Student: A tyrosine on a strand, flanked by small residues, marks this site on a HalOD1 output domain-containing protein from an unclassified Halomarina. The binder is an antibody Fv, numbered sequentially along each chain.

Target: MPSTDDPPDPLPAVYTASYDPGETPPSVALVLAVAEVEGVDPLELNDSLYASVDPECLDGLLRPRFDGTLRLDGHVSFRCCGYHVTVAGDGSITVSSAGCGCPE

Starting design: VH: EVQLLESGGGLVQPGGSLRLSCAASGFSLSAYPMSWVRQAPGKGLEWVSTIRGHRGYTYDAESVKGRFTISRDNSKNTLYLQMNSLRAEDTAVYYCAKNENIISRGTLHHLFDPWGQGTLVTVSS VL: QSALTQPRSVSGSPGQSVTISCTGTRSDVLDDKAVSWYQQHPGKAPKVIIYDNSKRASGVPDRFSGSKSGNTASLTISGLQAEDEADYYCSASVGGRFLFGGGTKVTVL

The predicted pose of the binder on its target:
């Protein structure tokens, strides 16, 4: 009988987008992505989303280096708004639904 | 490899119904908006319907609103178009298309990439 | 009737340049909107060649270029080749809906 104590498989993404970190700050890309997932105006999300993640810290971690090179290995994963979100310095954003196990 | 495969086209009489399917592979259908675009014989492209967002918000062209319903089954990675009250002007090749989410200049843009091969719907007496 | 107007056809000899316009039927249709361009060979599905007004899709030769000024977008094919003979459509998203131009047949003479 196979073991059932393995961690659960991650849920499939409910949203995937690309952005150019040299053109759009990761924090702006994050707001647009979550707003699209929720079907709401991005301005309605700014305060609640940024209570969960500091936009200056996110941008500082993921924006291009001084010489303009992208942070291809860099990513930040966190839980926000009932989703598991990954924002990467290579220009990708992935949102997965509540498979993160976050209590309400 | 991303692929989209439409099926369910055929000959139907005016007033009839048909359901189109689009099987997606190589990506999670739930992660992108999905669209139907049609092309009448010898004519241009016409957007029909789009489903997007986690909750599946839908947008329909005025020409099909109230008659066509886009839907998806994420467990089967399949997009559908239920077409009711069909008319002769609905005769077309129906393409399934994935909408790419691109954030550029601080704005979210959608484009159609890739497209399926299309399935022909003919509405005729 | 399309909300985006394109010429029905354009033609050029190999090596020449052709330009296809895409103009909103009202003066504000394309203001602040991103335009994409699709190529369709006979009997084939369309494929994207230009997005966000001027960015080329992956694998598209640099002889394809796009631009937009106000309510008019343009696709230019420089160094015209026989395989460029196809139909070309502009598209934009407005209010959650998508518009396509009526299409332009490019003929290589």
């Amino acid at each position: 009988m196979p073991s059932t104590d393995d961690p659960p498989d991650p849920l499939p993404a409910v949203y995937t987008a690309s952005y150019d970190p040299g053109e759009t700050p990761p924090s702006v890309a994050l707001v647009l992505a979550v707003a699209e997932v929720e079907g709401v105006d991005p301005l309605e999300l700014n305060d609640s989303l940024y209570a969960s993640v500091d936009p200056e810290c996110l941008d500082g971690l993921l924006r291009p280096r001084f010489d303009g090179t992208l942070r291809l290995d860099g990513h930040v994963s966190f839980r926000c708004c009932g989703y598991h979100v990954t924002v990467a310095g290579d220009g990708s954003i992935t949102v997965s639904s509540a498979g993160c196990g976050c209590p309400e | 490899e991303v692929q989209l495969l439409e099926s369910g086209g055929g000959l139907v009489q005016p007033g009839g119904s048909l359901r189109l399917s689009c099987a997606a592979s190589g990506f999670s259908l739930s992660a992108y908006p999905m669209s139907w675009v049609r092309q009448a014989p010898g004519k241009g492209l016409e957007w029909v319907s789009t489903i997007r967002g986690h909750r599946g918000y839908t947008y329909d062209a005025e020409s099909v609103k109230g008659r066509f319903t886009i839907s998806r089954d994420n467990s089967k990675n399949t997009l559908y178009l239920q077409m009711n009250s069909l008319r002769a002007e609905d005769t077309a090749v129906y393409y399934c298309a994935k909408n790419e989410n691109i954030i550029s200049r601080g704005t979210l843009h959608h484009l159609f990439d890739p497209w399926g091969q299309g399935t022909l719907v003919t509405v005729s007496s | 009737q399309s909300a985006l107007t394109q010429p029905r056809s354009v033609s050029g000899s190999p090596g020449q340049s052709v330009t296809i316009s895409c103009t909103g039927t009202r003066s504000d249709v394309l203001d602040d909107k991103a335009v994409s361009w699709y190529q369709q060979h006979p009997g084939k599905a369309p494929k994207v060649i230009i997005y966000d007004n001027s960015k080329r899709a992956s694998g598209v030769p640099d002889r394809f270029s796009g631009s937009k000024s106000g309510n008019t977008a343009s696709l230019t094919i420089s160094g015209l080749q026989a395989e460029d003979e196809a139909d070309y459509y502009c598209s934009a998203s407005v209010g959650g809906r998508f518009l396509f131009g009526g299409g332009t047949k490019v003929t290589v003479l």

Tutor: That tyrosine is target Y15. All structures and outcomes here are computed predictions, untested by experiment.

Student: Suppose we introduce VH H110F. What happens to binding?

Tutor: Predicted binding stays put. In CDR-H3, histidine only grazes target E36 and phenylalanine rests against it, but VH R52 loses its packing there. We keep the starting design.

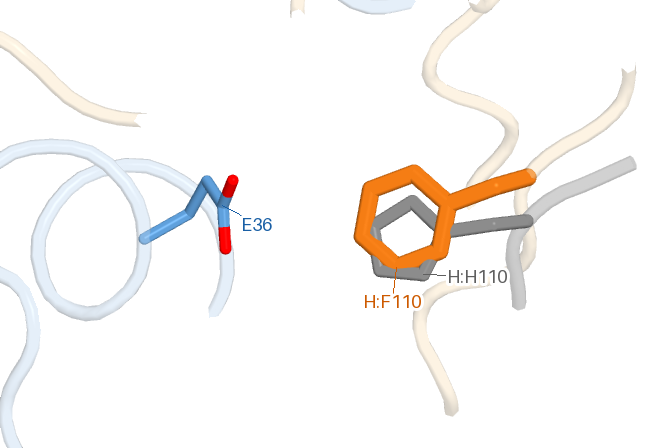
VH H110F beside target E36, with the old side chain gray, the new one orange and target residues blue. Here and below, any dashes link polar atoms that lie close in one sampled model; some don't hold up in repeat predictions, and the text doesn't count them.

Student: Is VH I103V enhancing, neutral or detrimental for affinity?

Tutor: Strongly detrimental, in the prediction. This CDR-H3 isoleucine pairs backbones with target S18 and nestles against Y19, T24, A29 and L32. Valine yields no reliable pose, perhaps because it fits that pocket poorly.

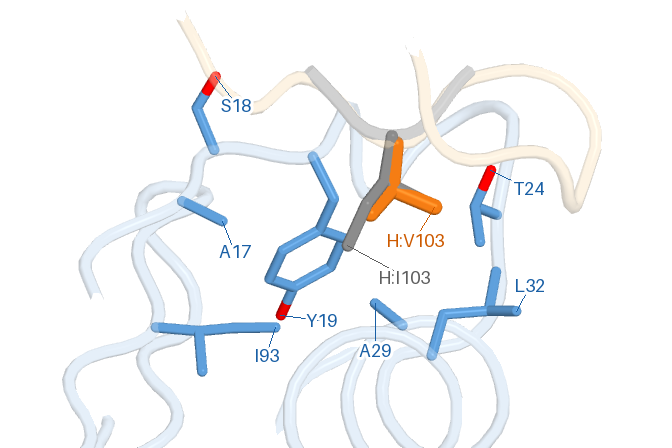
VH I103V with target S18, Y19, T24, A29 and L32.

Student: Does VH A31S/VL N53D cost us any binding?

Tutor: No cost; modelled binding holds, though neither mutation is kept. Serine trades alanine's packing against target A13 and Y15 for a hydrogen bond to the A13 backbone. VL position 53 makes no lasting contact either way.

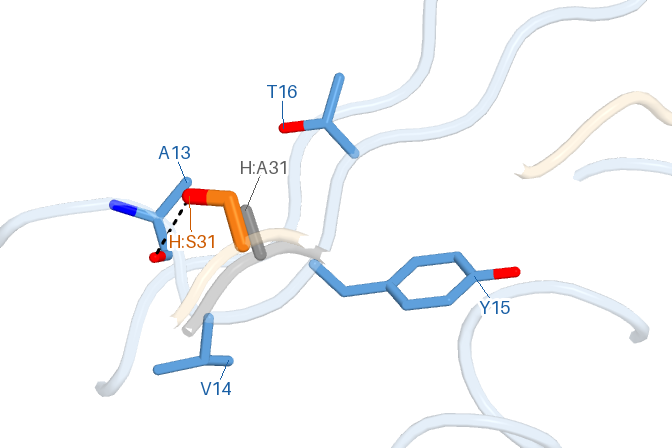
VH A31S with target A13, V14, Y15 and T16.

Student: True or false: relative to the best design so far, VH A31L favors binding.

Tutor: True, by a large predicted margin, and it carries forward. This CDR-H1 position gives up its backbone bond to target T16, but leucine reaches V14 and V37 as well as A13 and Y15. Covering that hydrophobic patch probably helps. VH Y32 now bonds to the target T16 backbone, and VH N101 to target Y15.

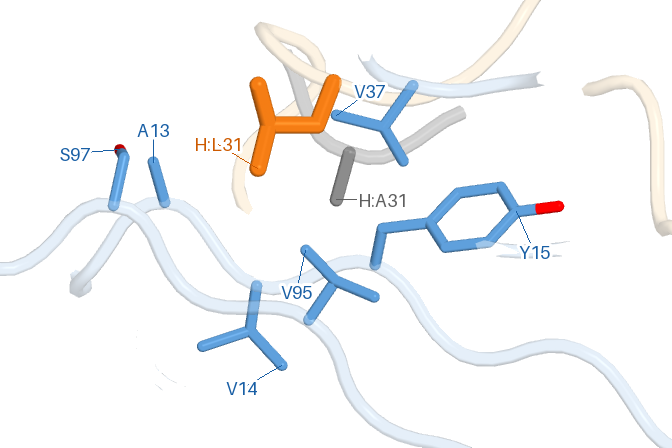
VH A31L with target A13, V14, Y15 and V37, the old binder overlaid on the new pose.

Student: What happens to binding with VH N101K?

Tutor: Predicted binding drops sharply. Asparagine lies against target Y15, hydrogen-bonds to it and pairs backbones with S18. With lysine the complex cannot be placed confidently; a long, charged side chain may not suit that close polar fit.

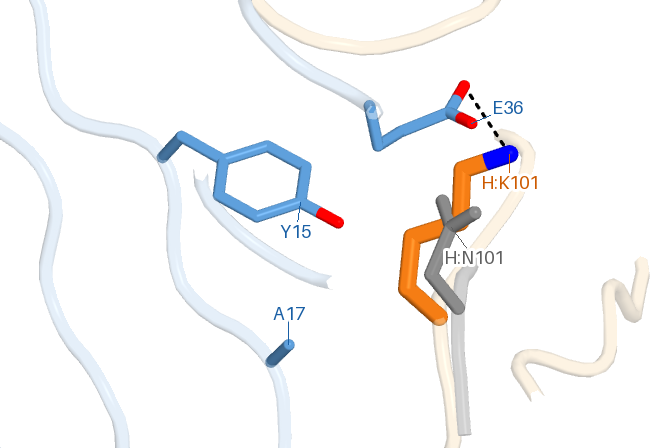
VH N101K with target Y15, A17 and E36.

Student: How would you classify VH I103L?

Tutor: Strongly detrimental to computed affinity, with no dependable pose. Leucine matches isoleucine in size but branches differently, suggesting that the pocket by target Y19, A29 and L32 is sensitive to shape.

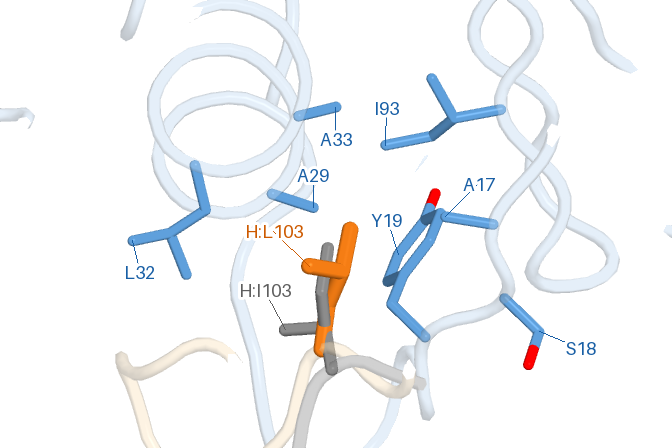
VH I103L with target Y19, A29, L32 and A33.

Student: Does VH G26F/L31S cost us anything?

Tutor: Yes, much predicted binding is lost. Phenylalanine drops glycine's faint touch on target L11. Serine bonds to the target A13 and T16 backbones but abandons leucine's packing against V14, Y15 and V37. That lost packing is a plausible cause, though the mutations are not separated.

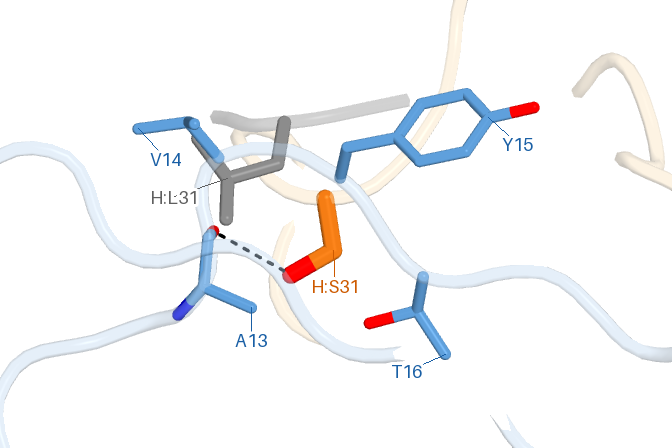
VH L31S with target A13 through T16, the old binder overlaid on the new pose.

Student: True or false: VH G53N/H110K favors binding.

Tutor: False; it is expected to disfavor binding greatly. Where glycine skims target E36 and V37, asparagine bonds to the V14 backbone and meets Y15. Lysine turns histidine's hydrogen bond with target E36 into a salt bridge. Yet VH L31 loses target V37 and VH Y32 loses target Y15, so the new contacts may displace better ones.

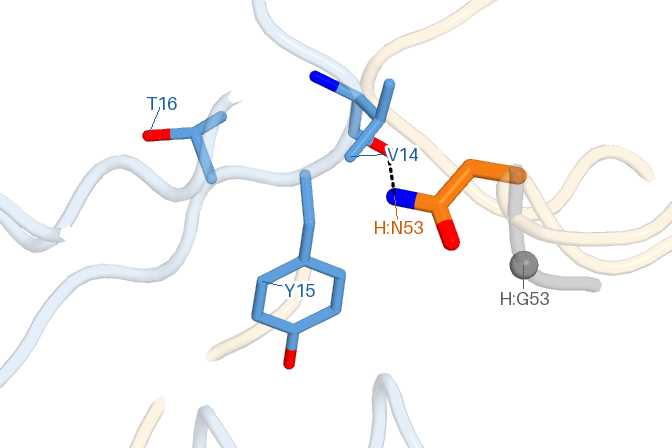
VH G53N with target V14, Y15 and T16, the old binder overlaid on the new pose.

Student: If we introduce VH S30Y, what happens?

Tutor: Modelled binding decreases. Serine hardly reaches target A13, whereas tyrosine leans on V14. Again VH L31 loses target V37 and VH Y32 loses target Y15, as though the added bulk shifts the loop.

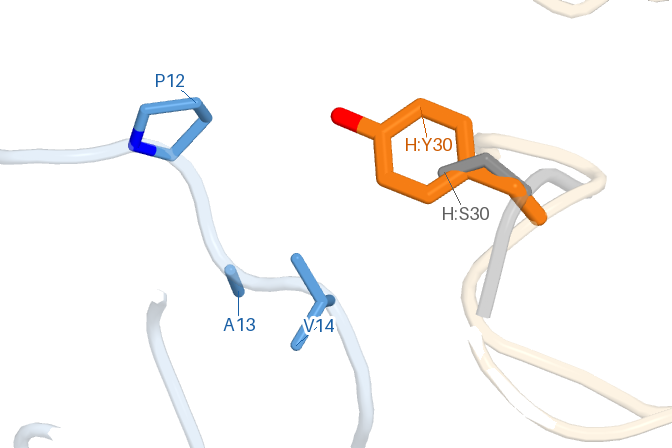
VH S30Y with target P12, A13 and V14, the old binder overlaid on the new pose.

Student: Enhancing, neutral or detrimental: VH S28G?

Tutor: Neutral in the prediction, so serine stays. It only brushes target L11 through V14, and glycine still brushes P12 and V14, so there seems little to lose.

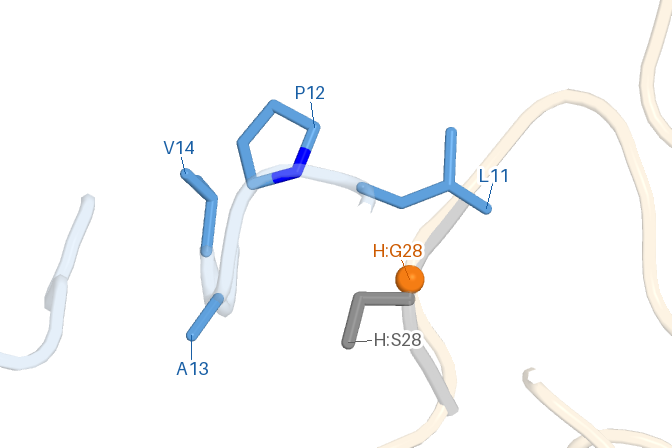
VH S28G with target L11, P12, A13 and V14.

Student: Is there a binding cost to VH H54R/H110F?

Tutor: No, it gains predicted binding, and both mutations join VH A31L. In CDR-H2, arginine keeps histidine's backbone bond to target V37 and adds packing against V37 and Y83, a hydrogen bond to Y83 and a salt bridge with E38. Phenylalanine swaps a hydrogen bond to target E36 for packing. Its earlier neutrality points toward arginine, but that was in another background, so the credit remains uncertain.

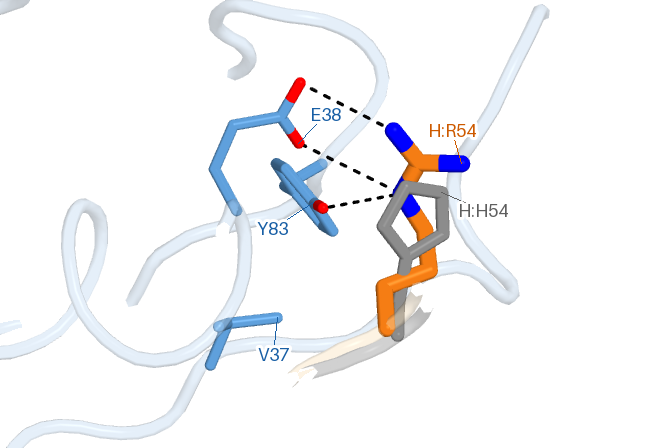
VH H54R with target V37, E38 and Y83.

Student: True or false: VH I102F improves on the best design so far.

Tutor: True; computed binding improves, and the mutation is kept. Both side chains merely graze target S18, so the contacts do not explain the gain.

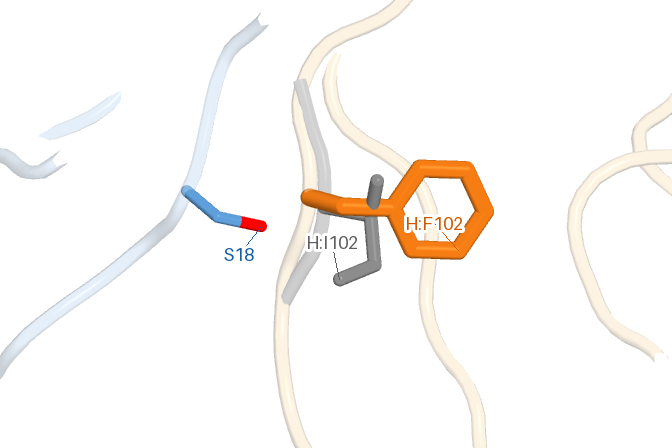
VH I102F beside target S18.

Student: What does VH L31V do to binding?

Tutor: Predicted binding decreases. Valine retains target A13, V14 and Y15 but misses V37. Alanine and serine miss it too, which suggests that leucine's reach matters.

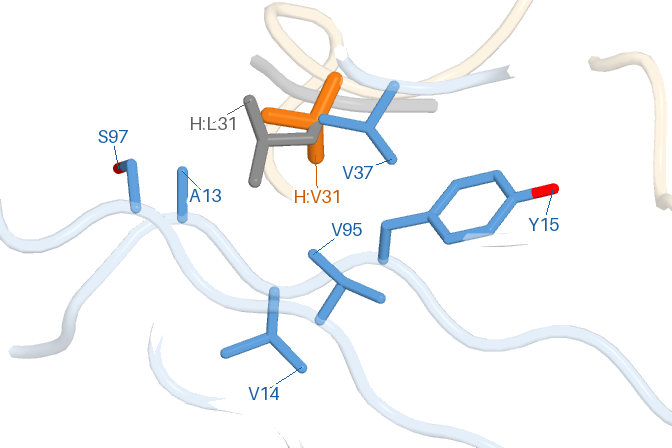
VH L31V with target A13, V14, Y15 and V37.

Student: How do you classify VH Y32F?

Tutor: Neutral for modelled affinity, and tyrosine stays. The ring still sits against target Y15, while packing against T16 replaces the bond to its backbone. The hydroxyl appears dispensable.

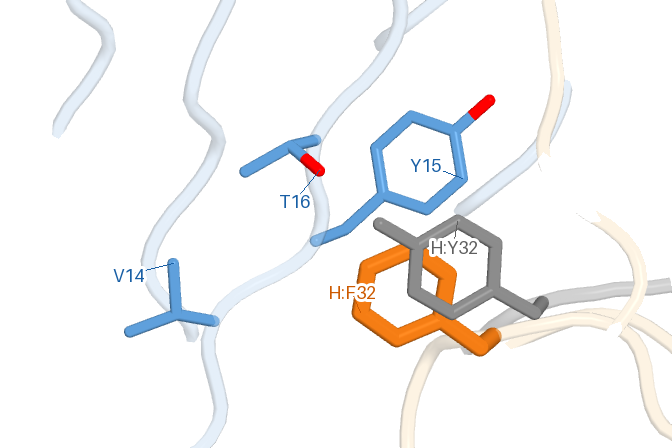
VH Y32F with target V14, Y15 and T16.

Student: Do we give up any binding with VH Y32T/I103N?

Tutor: Yes, predicted binding falls. Threonine loses tyrosine's hold on target Y15 and T16. Asparagine keeps target Y19 and A29 and adds a bond to the S18 backbone, but loses T24 and L32. Either mutation could be responsible. A pose survives here, unlike with valine or leucine in earlier backgrounds, so hydrophobicity alone does not explain this pocket.

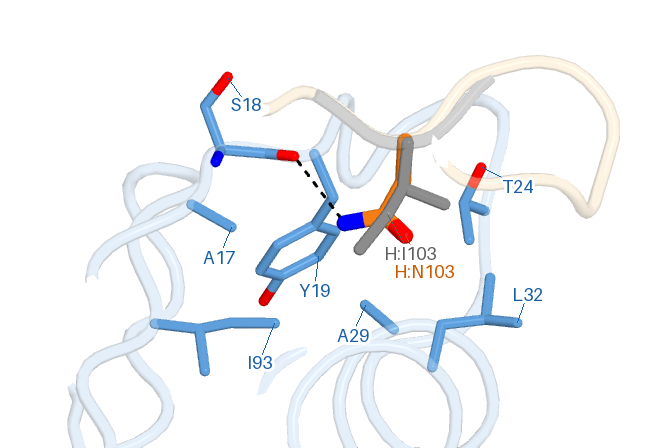
VH I103N with target S18, Y19, T24, A29 and L32.

Student: True or false: VH F27N favors binding.

Tutor: False; expected binding is about the same, and the mutation is dropped. Either residue scarcely meets target L11, and VH R54 loses its packing against target V37 without evident cost.

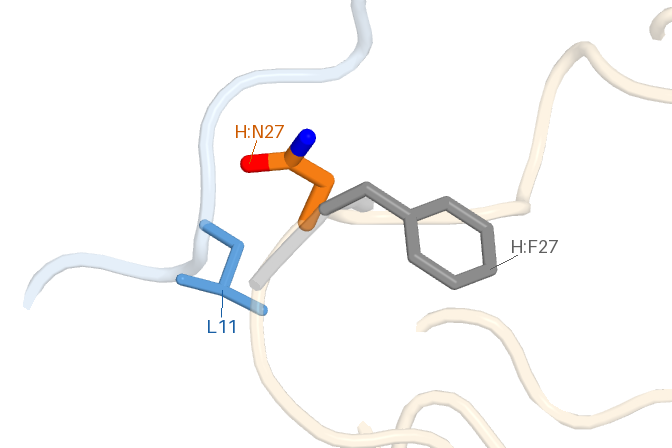
VH F27N beside target L11.

Student: Which design is best overall?

Tutor: VH A31L/H54R/I102F/H110F, with VL unchanged. It has a confidently modelled interface and is predicted to bind far better than the start.

Final design: VH: EVQLLESGGGLVQPGGSLRLSCAASGFSLSLYPMSWVRQAPGKGLEWVSTIRGRRGYTYDAESVKGRFTISRDNSKNTLYLQMNSLRAEDTAVYYCAKNENFISRGTLHFLFDPWGQGTLVTVSS VL: QSALTQPRSVSGSPGQSVTISCTGTRSDVLDDKAVSWYQQHPGKAPKVIIYDNSKRASGVPDRFSGSKSGNTASLTISGLQAEDEADYYCSASVGGRFLFGGGTKVTVL

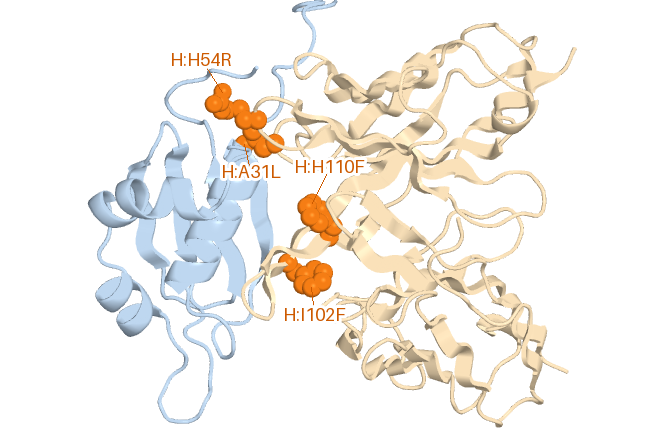
The whole final complex, target pale blue and binder pale orange, with side chains that differ from the start as orange spheres.

Student: What does this target want from a binder?

Tutor: The predictions favor an interface carried by the VH loops. Leucine at VH 31 spans the patch from target A13 to V37, while an aromatic ring at VH 32 and asparagine at VH 101 hold target Y15. Isoleucine at VH 103 fits between target Y19, T24, A29 and L32. Arginines at VH 52 and 54 pair with target E36 and E38. Phenylalanine is tolerated at VH 110 and favored, for unclear reasons, at VH 102.

They disfavor shorter side chains at VH 31, lysine at VH 101 and even conservative swaps at VH 103. Added bulk at VH 30, and possibly VH 53, also looks costly, since its new contacts come with the loss of existing ones at target Y15 and V37.